The target is a putative Fis-like DNA-binding protein from Gammaproteobacteria.

Target sequence: MIKADQHTETESGGYRQPRALSDQVRDAVERYFSDLDGHDSSELYELILSQVEKPLFESVLKNTRGNLSKAAQVLGMNRGTLRTRLKKYGLEP

Starting minibinder: SRDEEQEKKLRAIIRFAKKQIAISEKLTSTPAPKKVLKKEHKKILKAIFLIIMAEVNPELVAKFPELIEELKELKAKLKEQLKAVSAALAAQ

Predicted structure:
């Protein structure tokens, strides 16, 4: 079997996107625990979540020109919930 | 451009990491309140995590190898600071 340039998307990163994101998250979490070398960790869920939510919200707000109602609709979120999370990231329009 | 935005984000991580190193060096060189040490412990973990996210991104590694190398050096220092802050917390 010849990997069709499989080397292009294999290790820690992907170039076809789906593989890259999930693999990057897994690799990041594993390296994080390795680098902590047994020291206490906290807030890992929020650390990971912010890496996805921030760029997601930034892109959607750009695409909806800052219209919260449209952004909430695109995201499938309640507008009030979206506003609260945007405030958390300093992204309120 | 996309490259300019990516570079700005990497440089922001560099600044954040340097800031936490400086703060933790100060907090561990003199007695500091437990609450302040716990807050800085979380900031150090965040800085380490952000650097890891950059390291696992092959596009960033290929495009900005010198910035990634600087981030790796800063991560090593942050790991030293993590140990120091953890030790200070344990001493209380």
């Amino acid at each position: 079997m010849i990997k069709a340039d499989q080397h292009t998307e294999t290790e820690s990163g992907g170039y076809r996107q789906p593989r890259a994101l999930s693999d990057q998250v897994r690799d990041a979490v594993e390296r994080y625990f390795s680098d902590l070398d047994g020291h206490d960790s906290s807030e890992l869920y929020e650390l990971i979540l912010s890496q996805v939510e921030k760029p997601l919200f930034e892109s959607v707000l750009k695409n909806t020109r800052g219209n919260l109602s449209k952004a909430a609709q695109v995201l499938g979120m309640n507008r009030g919930t979206l506003r609260t999370r945007l405030k958390k990231y300093g992204l309120e329009p | 451009s996309r490259d300019e935005e990516q570079e700005k984000k990497l440089r922001a991580i560099i600044r954040f990491a340097k800031k936490q190193i400086a703060i933790s060096e100060k907090l561990t060189s003199t007695p500091a309140p437990k609450k302040v040490l716990k807050k800085e412990h979380k900031k150090i973990l965040k800085a380490i995590f952000l650097i890891i996210m950059a390291e696992v991104n092959p596009e960033l590694v290929a495009k900005f190898p010198e910035l990634i190398e600087e981030l790796k050096e800063l991560k090593a220092k942050l790991k030293e600071q993590l140990k120091a802050v953890s030790a200070a917390l344990a001493a209380q």

All structures and binding changes described here are computed predictions, not laboratory measurements.

Binder K83, in helix 4, only grazes target H39. Should K83E be a priority when choosing which binders to make?

Prediction: No particular reason; binding is about unchanged. E83 rests more fully against H39, to no evident benefit. The starting design remains the template, the best so far and the basis for each new mutant.

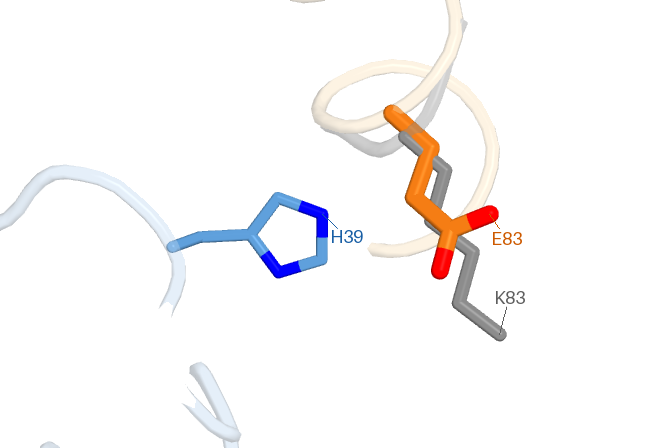
K83E beside target H39, with the old side chain gray, the new one orange and the target blue. Each close-up shows one of several predicted models, with close polar atoms joined by dashes; the discussion ignores those that don't recur across predictions.

K26R and I44V alter binder residues in helices 1 and 2 that make no lasting target contact. True or false: this mutant and the template are expected to bind about equally?

Prediction: False; the mutant binds better. Neither new residue engages the target steadily, so contacts do not explain the gain. Both mutations enter the template.

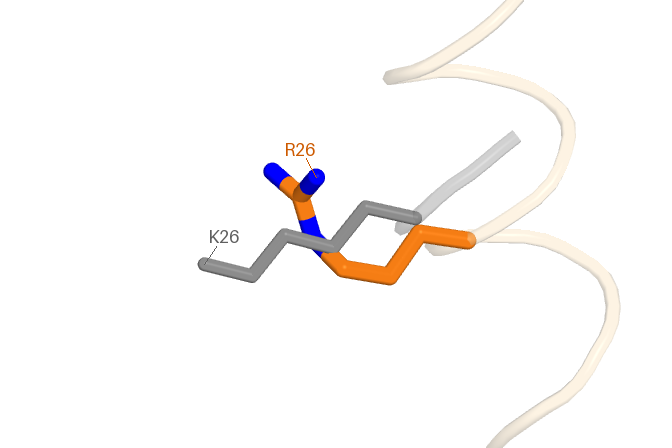
K26R, with no target residue near enough to draw.

Binder K42 and K75 form salt bridges with target E43 and D35, respectively, while M53 leans on target Q51 and L50 skims it. Would K42R, L50A, M53L and K75L together make modelled binding worse or better?

Prediction: Far worse. The mutant cannot be placed reliably on the target. Leucine cannot keep the salt bridge to D35, but any of the four mutations could contribute.

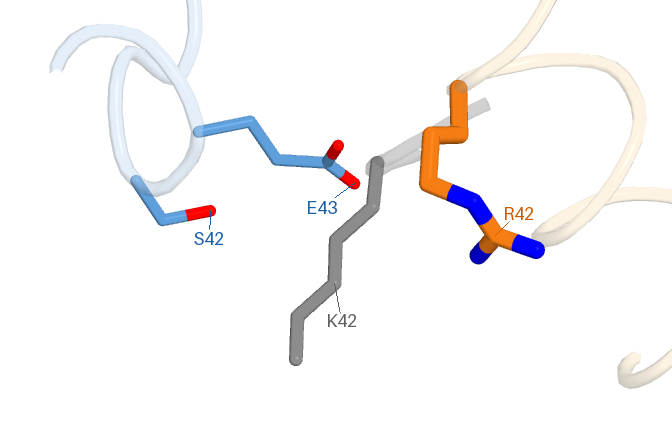
K42R near target S42 and E43.

I48F and L82F put aromatic rings where binder I48 brushes target D35 and L82 meets target L36 and H39. Would dropping this mutant mean missing a better predicted binder?

Prediction: No, it binds about the same. F48 lies against D35 and L36, and F82 keeps the leucine's partners, but binder K42 loses its salt bridge. Gains and losses may cancel, and the template stands.

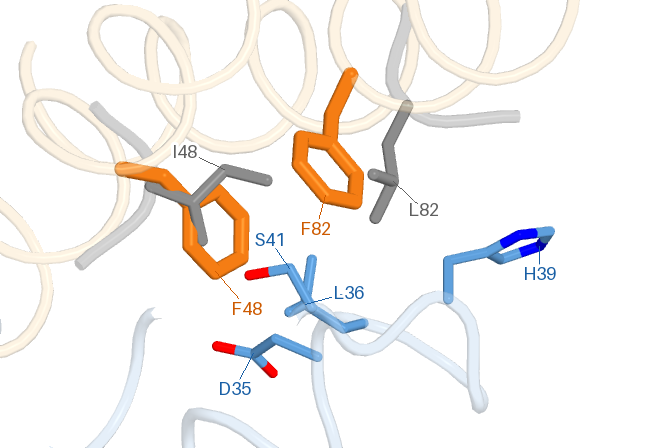
L82F and I48F among target D35, L36, H39 and S41.

Binder L45, in helix 2, sits against target L36 and S41. Is the L45V mutant expected to bind worse?

Prediction: No, better. V45 contacts target Y32 and L36. Binder H41 gains a hydrogen bond to the target H39 backbone and binder I48 reaches L36, although F49 loses some packing. The shorter side chain may let this stretch of helix settle closer. L45V joins the template.

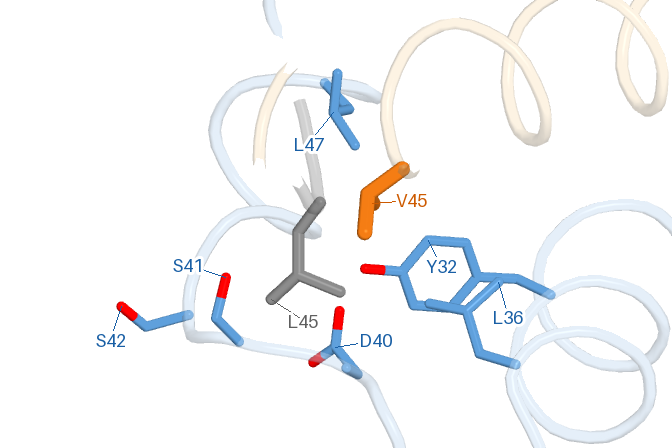
L45V with target Y32, L36, S41 and L47.

Binder V56 nestles against target D27, A28 and R31, and its backbone hydrogen-bonds to target R19; binder K75 pairs with target D35. Does V56N with K75Y deserve priority?

Prediction: No; binding falls sharply. No dependable complex emerges. A polar amide may suit the valine's site poorly, and tyrosine lacks the charge that complements D35, but the effects cannot be separated.

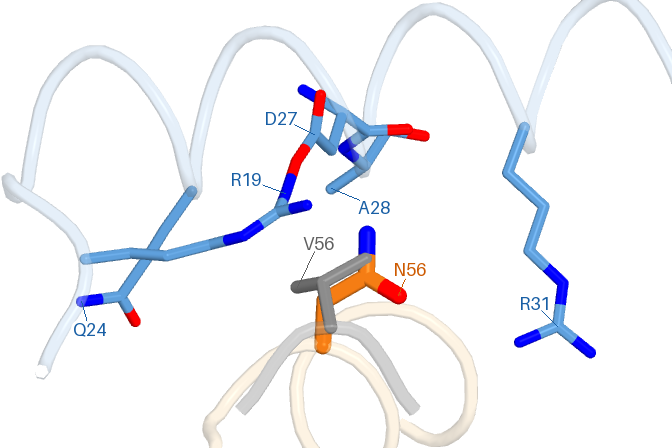
V56N with target R19, D27, A28 and R31.

Binder K42 touches target E43, F49 covers target L47, I48 and Q51, E55 pairs with target R31, and S86 hydrogen-bonds to target H39. True or false: combining K42R, F49Y, E55D and S86G leaves predicted binding about equal?

Prediction: False; the mutant binds much worse. R42 and D55 keep those partners, and Y49 adds contact with target Y32 and a hydrogen bond to the L47 backbone. G86, however, loses hold of H39. That loss, or glycine's tendency to loosen helices, may contribute.

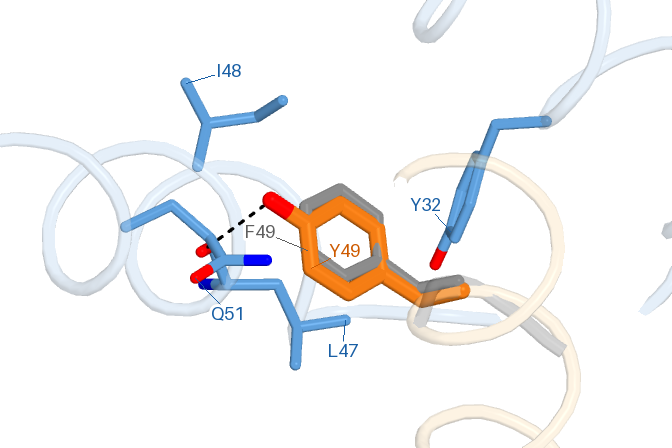
F49Y with target Y32, L47, I48 and Q51.

Binder I68, in helix 4, has no regular partner on the target. Would I68T make computed binding worse or better?

Prediction: Neither. T68 also stays out of the interface, which probably explains why a polar group is tolerated here. The template is unchanged.

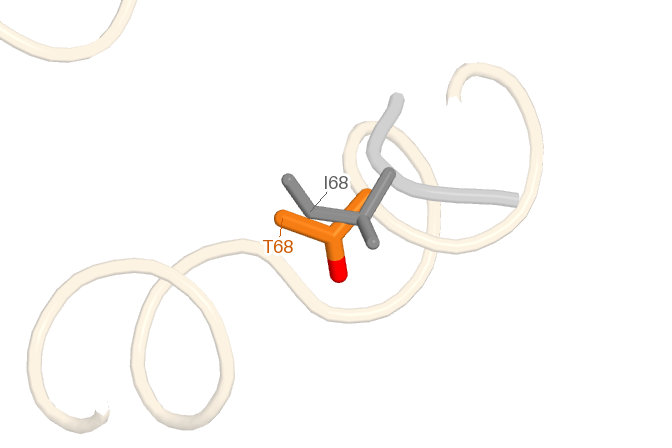
I68T, with no target residue within drawing range.

Binder H41 touches target S41 and hydrogen-bonds to the target H39 backbone, P58 in helix 3 rests on target R19, and I68 and L89 lack steady contacts. Would skipping the H41D, P58E, I68T and L89I mutant mean missing a better predicted binder?

Prediction: Yes, keep it; it binds better. D41 hydrogen-bonds to H39, and E58 adds a salt bridge to R19 while still lying against it. Pairing an acid with that arginine is a plausible cause, though it is not tested alone. All four mutations pass into the template.

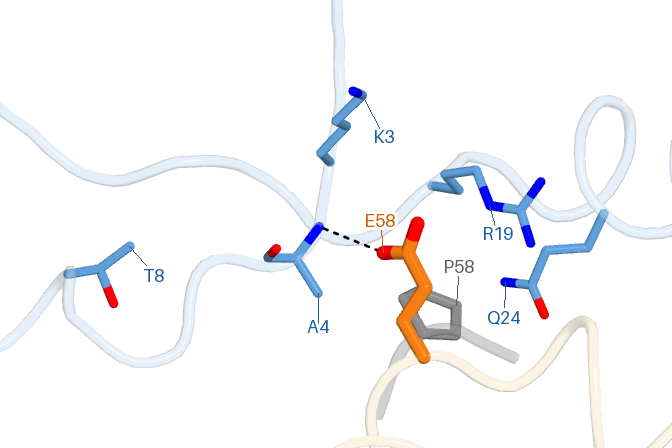
P58E with target K3, A4, T8, R19 and Q24.

Binder D41 now bonds to target H39, F49 spans target L47, I48 and Q51, and E58 and K79 form salt bridges with target R19 and D35. Is a mutant carrying D41S, F49L, E58M and K79Y expected to bind worse?

Prediction: Yes, far worse. Its position on the target becomes uncertain. Removing the aromatic ring and both charges at once probably strips away too much packing and attraction.

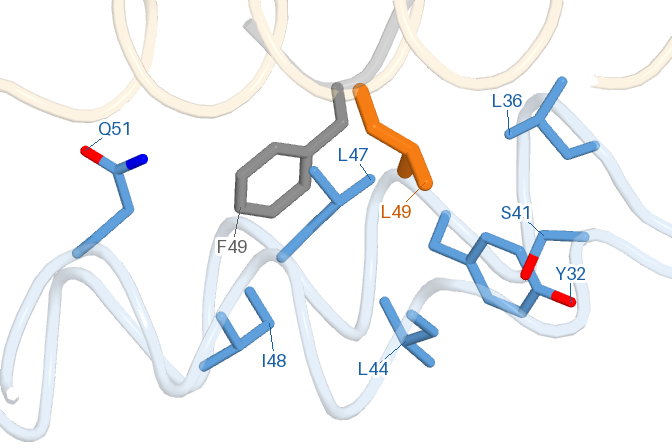
F49L amid target residues including Y32, L47, I48 and Q51.

Binder I52 fits among target A28, R31, Y32 and D35, D41 and S86 both hydrogen-bond to target H39, and E58 pairs with target R19. Should the combination D41Y, I52V, E58P and S86G be prioritized?

Prediction: No; binding drops steeply. Y41 touches H39 and bonds to the target D40 backbone, but V52 reaches only A28 and R31, P58 forfeits the salt bridge, and G86 lets go of H39. These losses likely outweigh the new contacts.

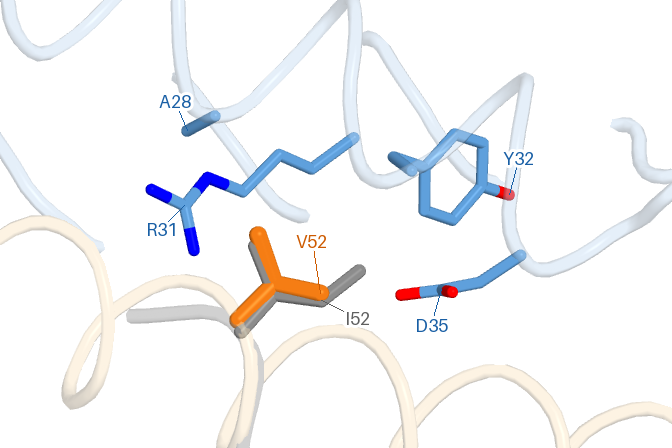
I52V with target A28, R31, Y32 and D35.

V56M lengthens the binder side chain lying on target D27, A28 and R31, and A62P changes a helix 3 residue with no consistent target contact. True or false: mutant and template are modelled to bind about equally?

Prediction: True, about equally. M56 extends to target Q24, but the backbone hydrogen bond to target R19 disappears, as does binder E55's salt bridge. The site seems to accept a longer nonpolar group without net gain, and neither mutation is kept.

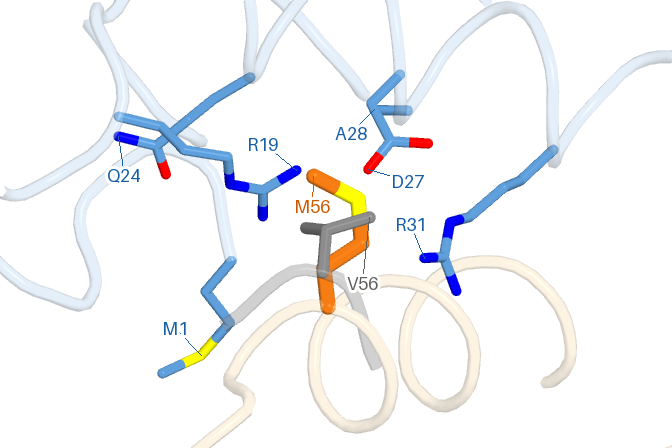
V56M with target R19, Q24, D27, A28 and R31.

Binder M53, in helix 2, lies against target Q51. Would M53L alone make predicted binding worse or better?

Prediction: Much worse. No trustworthy binding arrangement is found. Both residues are nonpolar, so shape is the likely issue: slender, flexible methionine may fit where branched leucine cannot. This mutation could also account for the decline of the earlier mutant containing it.

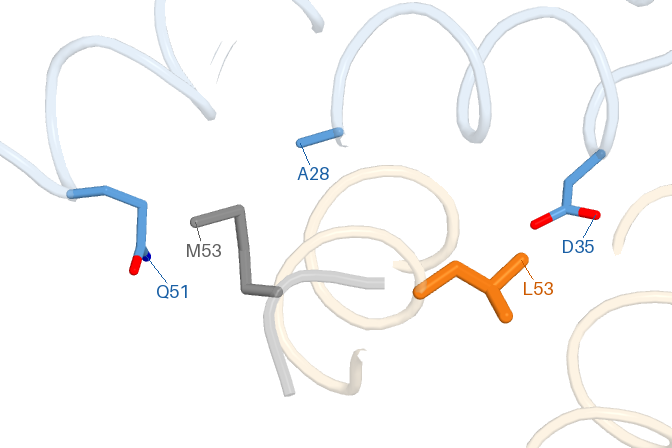
M53L laid onto the template's pose, with target A28, D35 and Q51.

Binder V45 touches target Y32 and E43, I52 contacts target A28, R31, Y32 and D35, E58 pairs with target R19, and S86 bonds to target H39. Would leaving out the V45K, I52V, E58P and S86A mutant sacrifice a better predicted binder?

Prediction: No, drop it; binding declines. K45 hydrogen-bonds to the target D40 backbone and, through its own backbone, to Y32. Yet V52 loses Y32 and D35, A86 scarcely reaches H39, and the salt bridges to R19 and R31 vanish. The new bonds apparently do not compensate.

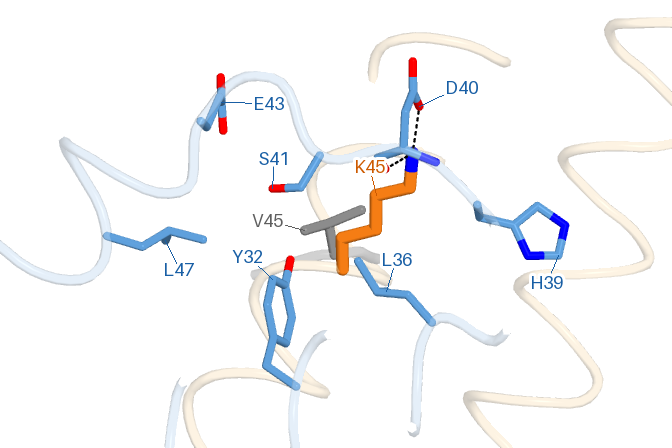
V45K among target residues including Y32, D40 and E43.

V45L enlarges the binder residue facing target Y32 and E43, while I48A trims a helix 2 neighbor that just brushes target D35 and L36. Is this mutant predicted to bind worse?

Prediction: Yes, by a wide margin. The binder finds no convincing placement. Any room opened by alanine seems not to make up for the bulkier leucine.

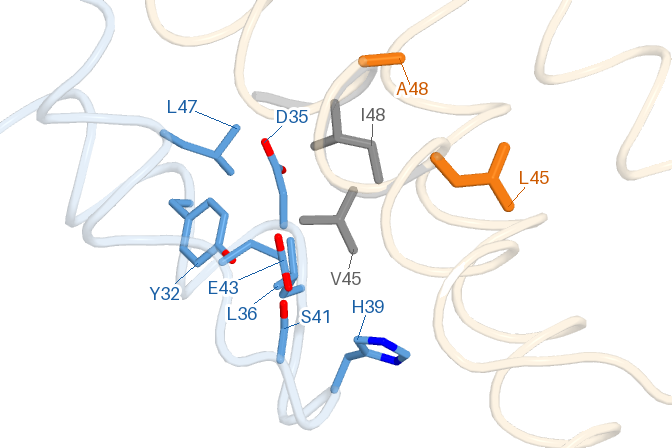
V45L and I48A laid onto the template's pose, near target Y32, D35, L36 and E43.

V45L by itself restores the binder's starting leucine where valine meets target Y32 and E43. Is it worth prioritizing?

Prediction: No; binding falls heavily. The complex is too uncertain to read contacts from, but the result agrees with the earlier gain from L45V. Leucine has just one more carbon and branches farther from the backbone, suggesting that this site is sensitive to shape.

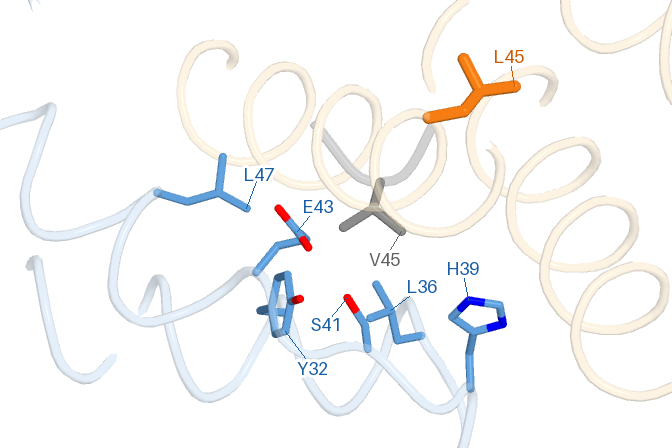
V45L laid onto the template's pose, near target Y32, L36, E43 and L47.

Binder K46 rests on target L47, V45 and I52 both touch target Y32, and E58 pairs with target R19. True or false: a mutant with V45R, K46A, I52M and E58P is expected to bind about as well as the template?

Prediction: False; it binds far worse. No clear docking geometry results. Arginine may crowd the valine's site, while alanine offers L47 less surface and proline cannot form a salt bridge; their shares are unknown.

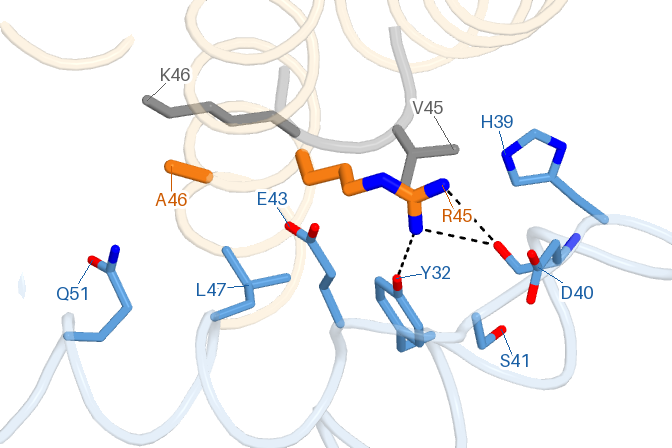
V45R and K46A near target Y32, E43, L47 and Q51.

E58D shortens the binder acid paired with target R19, and L82F enlarges the side chain against target H39. Would the pair make modelled binding worse or better?

Prediction: Far worse. The binding position is left unresolved. L82F is tolerated alongside I48F in an earlier template, so suspicion falls on aspartate's shorter reach, though the different background leaves room for doubt.

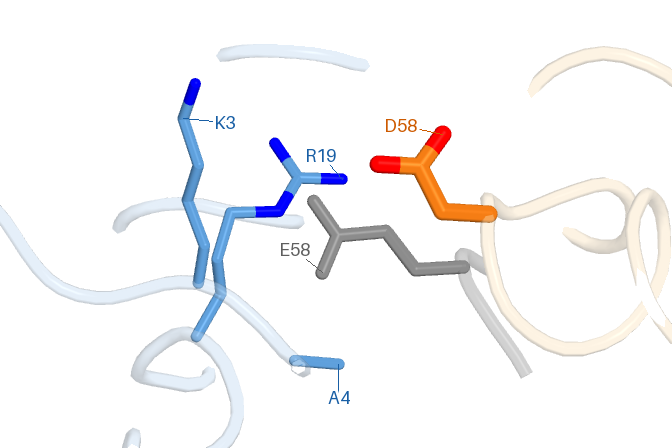
E58D laid onto the template's pose, with target K3, A4 and R19.

I52V and L82A shrink two binder side chains, the first touching target A28, R31, Y32 and D35, the second target H39. Would omitting this mutant mean overlooking a better predicted binder?

Prediction: No, drop it; binding declines greatly. A82 still meets H39, but V52 loses Y32 and D35, and binder E55's salt bridge breaks. Every mutant containing I52V fares worse, suggesting that isoleucine's extra carbon matters, although the mutation never appears alone.

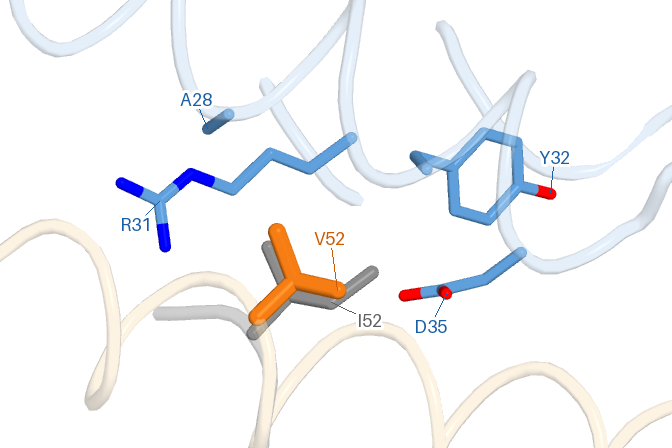
I52V beside target A28, R31, Y32 and D35.

The best design carries K26R, H41D, I44V, L45V, P58E, I68T and L89I. Its interface is modelled with confidence, and it is predicted to bind far better than the starting minibinder.

Final sequence: SRDEEQEKKLRAIIRFAKKQIAISERLTSTPAPKKVLKKEDKKVVKAIFLIIMAEVNEELVAKFPELTEELKELKAKLKEQLKAVSAAIAAQ

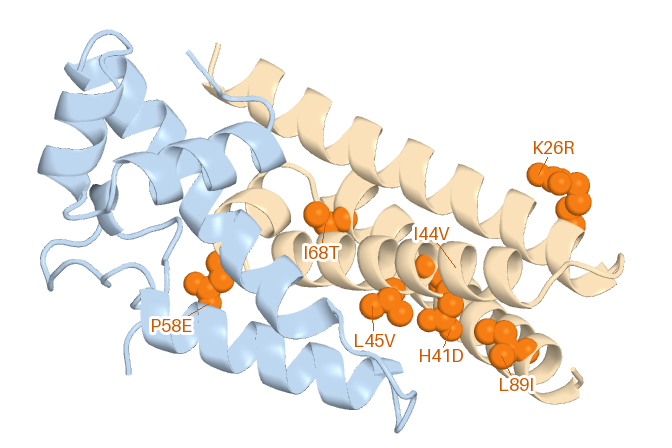
The final complex, with the target pale blue, the binder pale orange and side chains that differ from the start as orange spheres.

Against this target, the predictions favor a closely fitted nonpolar face on binder helix 2. The firmest evidence is for compact valine at 45, against target Y32 and E43, and flexible methionine at 53, against target Q51. Combined mutations also support phenylalanine at 49 over target L47, I48 and Q51, isoleucine at 52 reaching target Y32 and D35, and valine or methionine at 56 beside target A28.

Around that face, the favored design matches charges and hydrogen bonds, though none is tested alone: binder E55 and E58 pair with target R31 and R19, binder K75 and K79 pair with target D35, and binder D41 and S86 bond to target H39. The predictions argue against leucine at 45 or 53 and, more tentatively, against shrinking I52, shortening or neutralizing E58, replacing the lysines that face D35, or putting glycine at 86.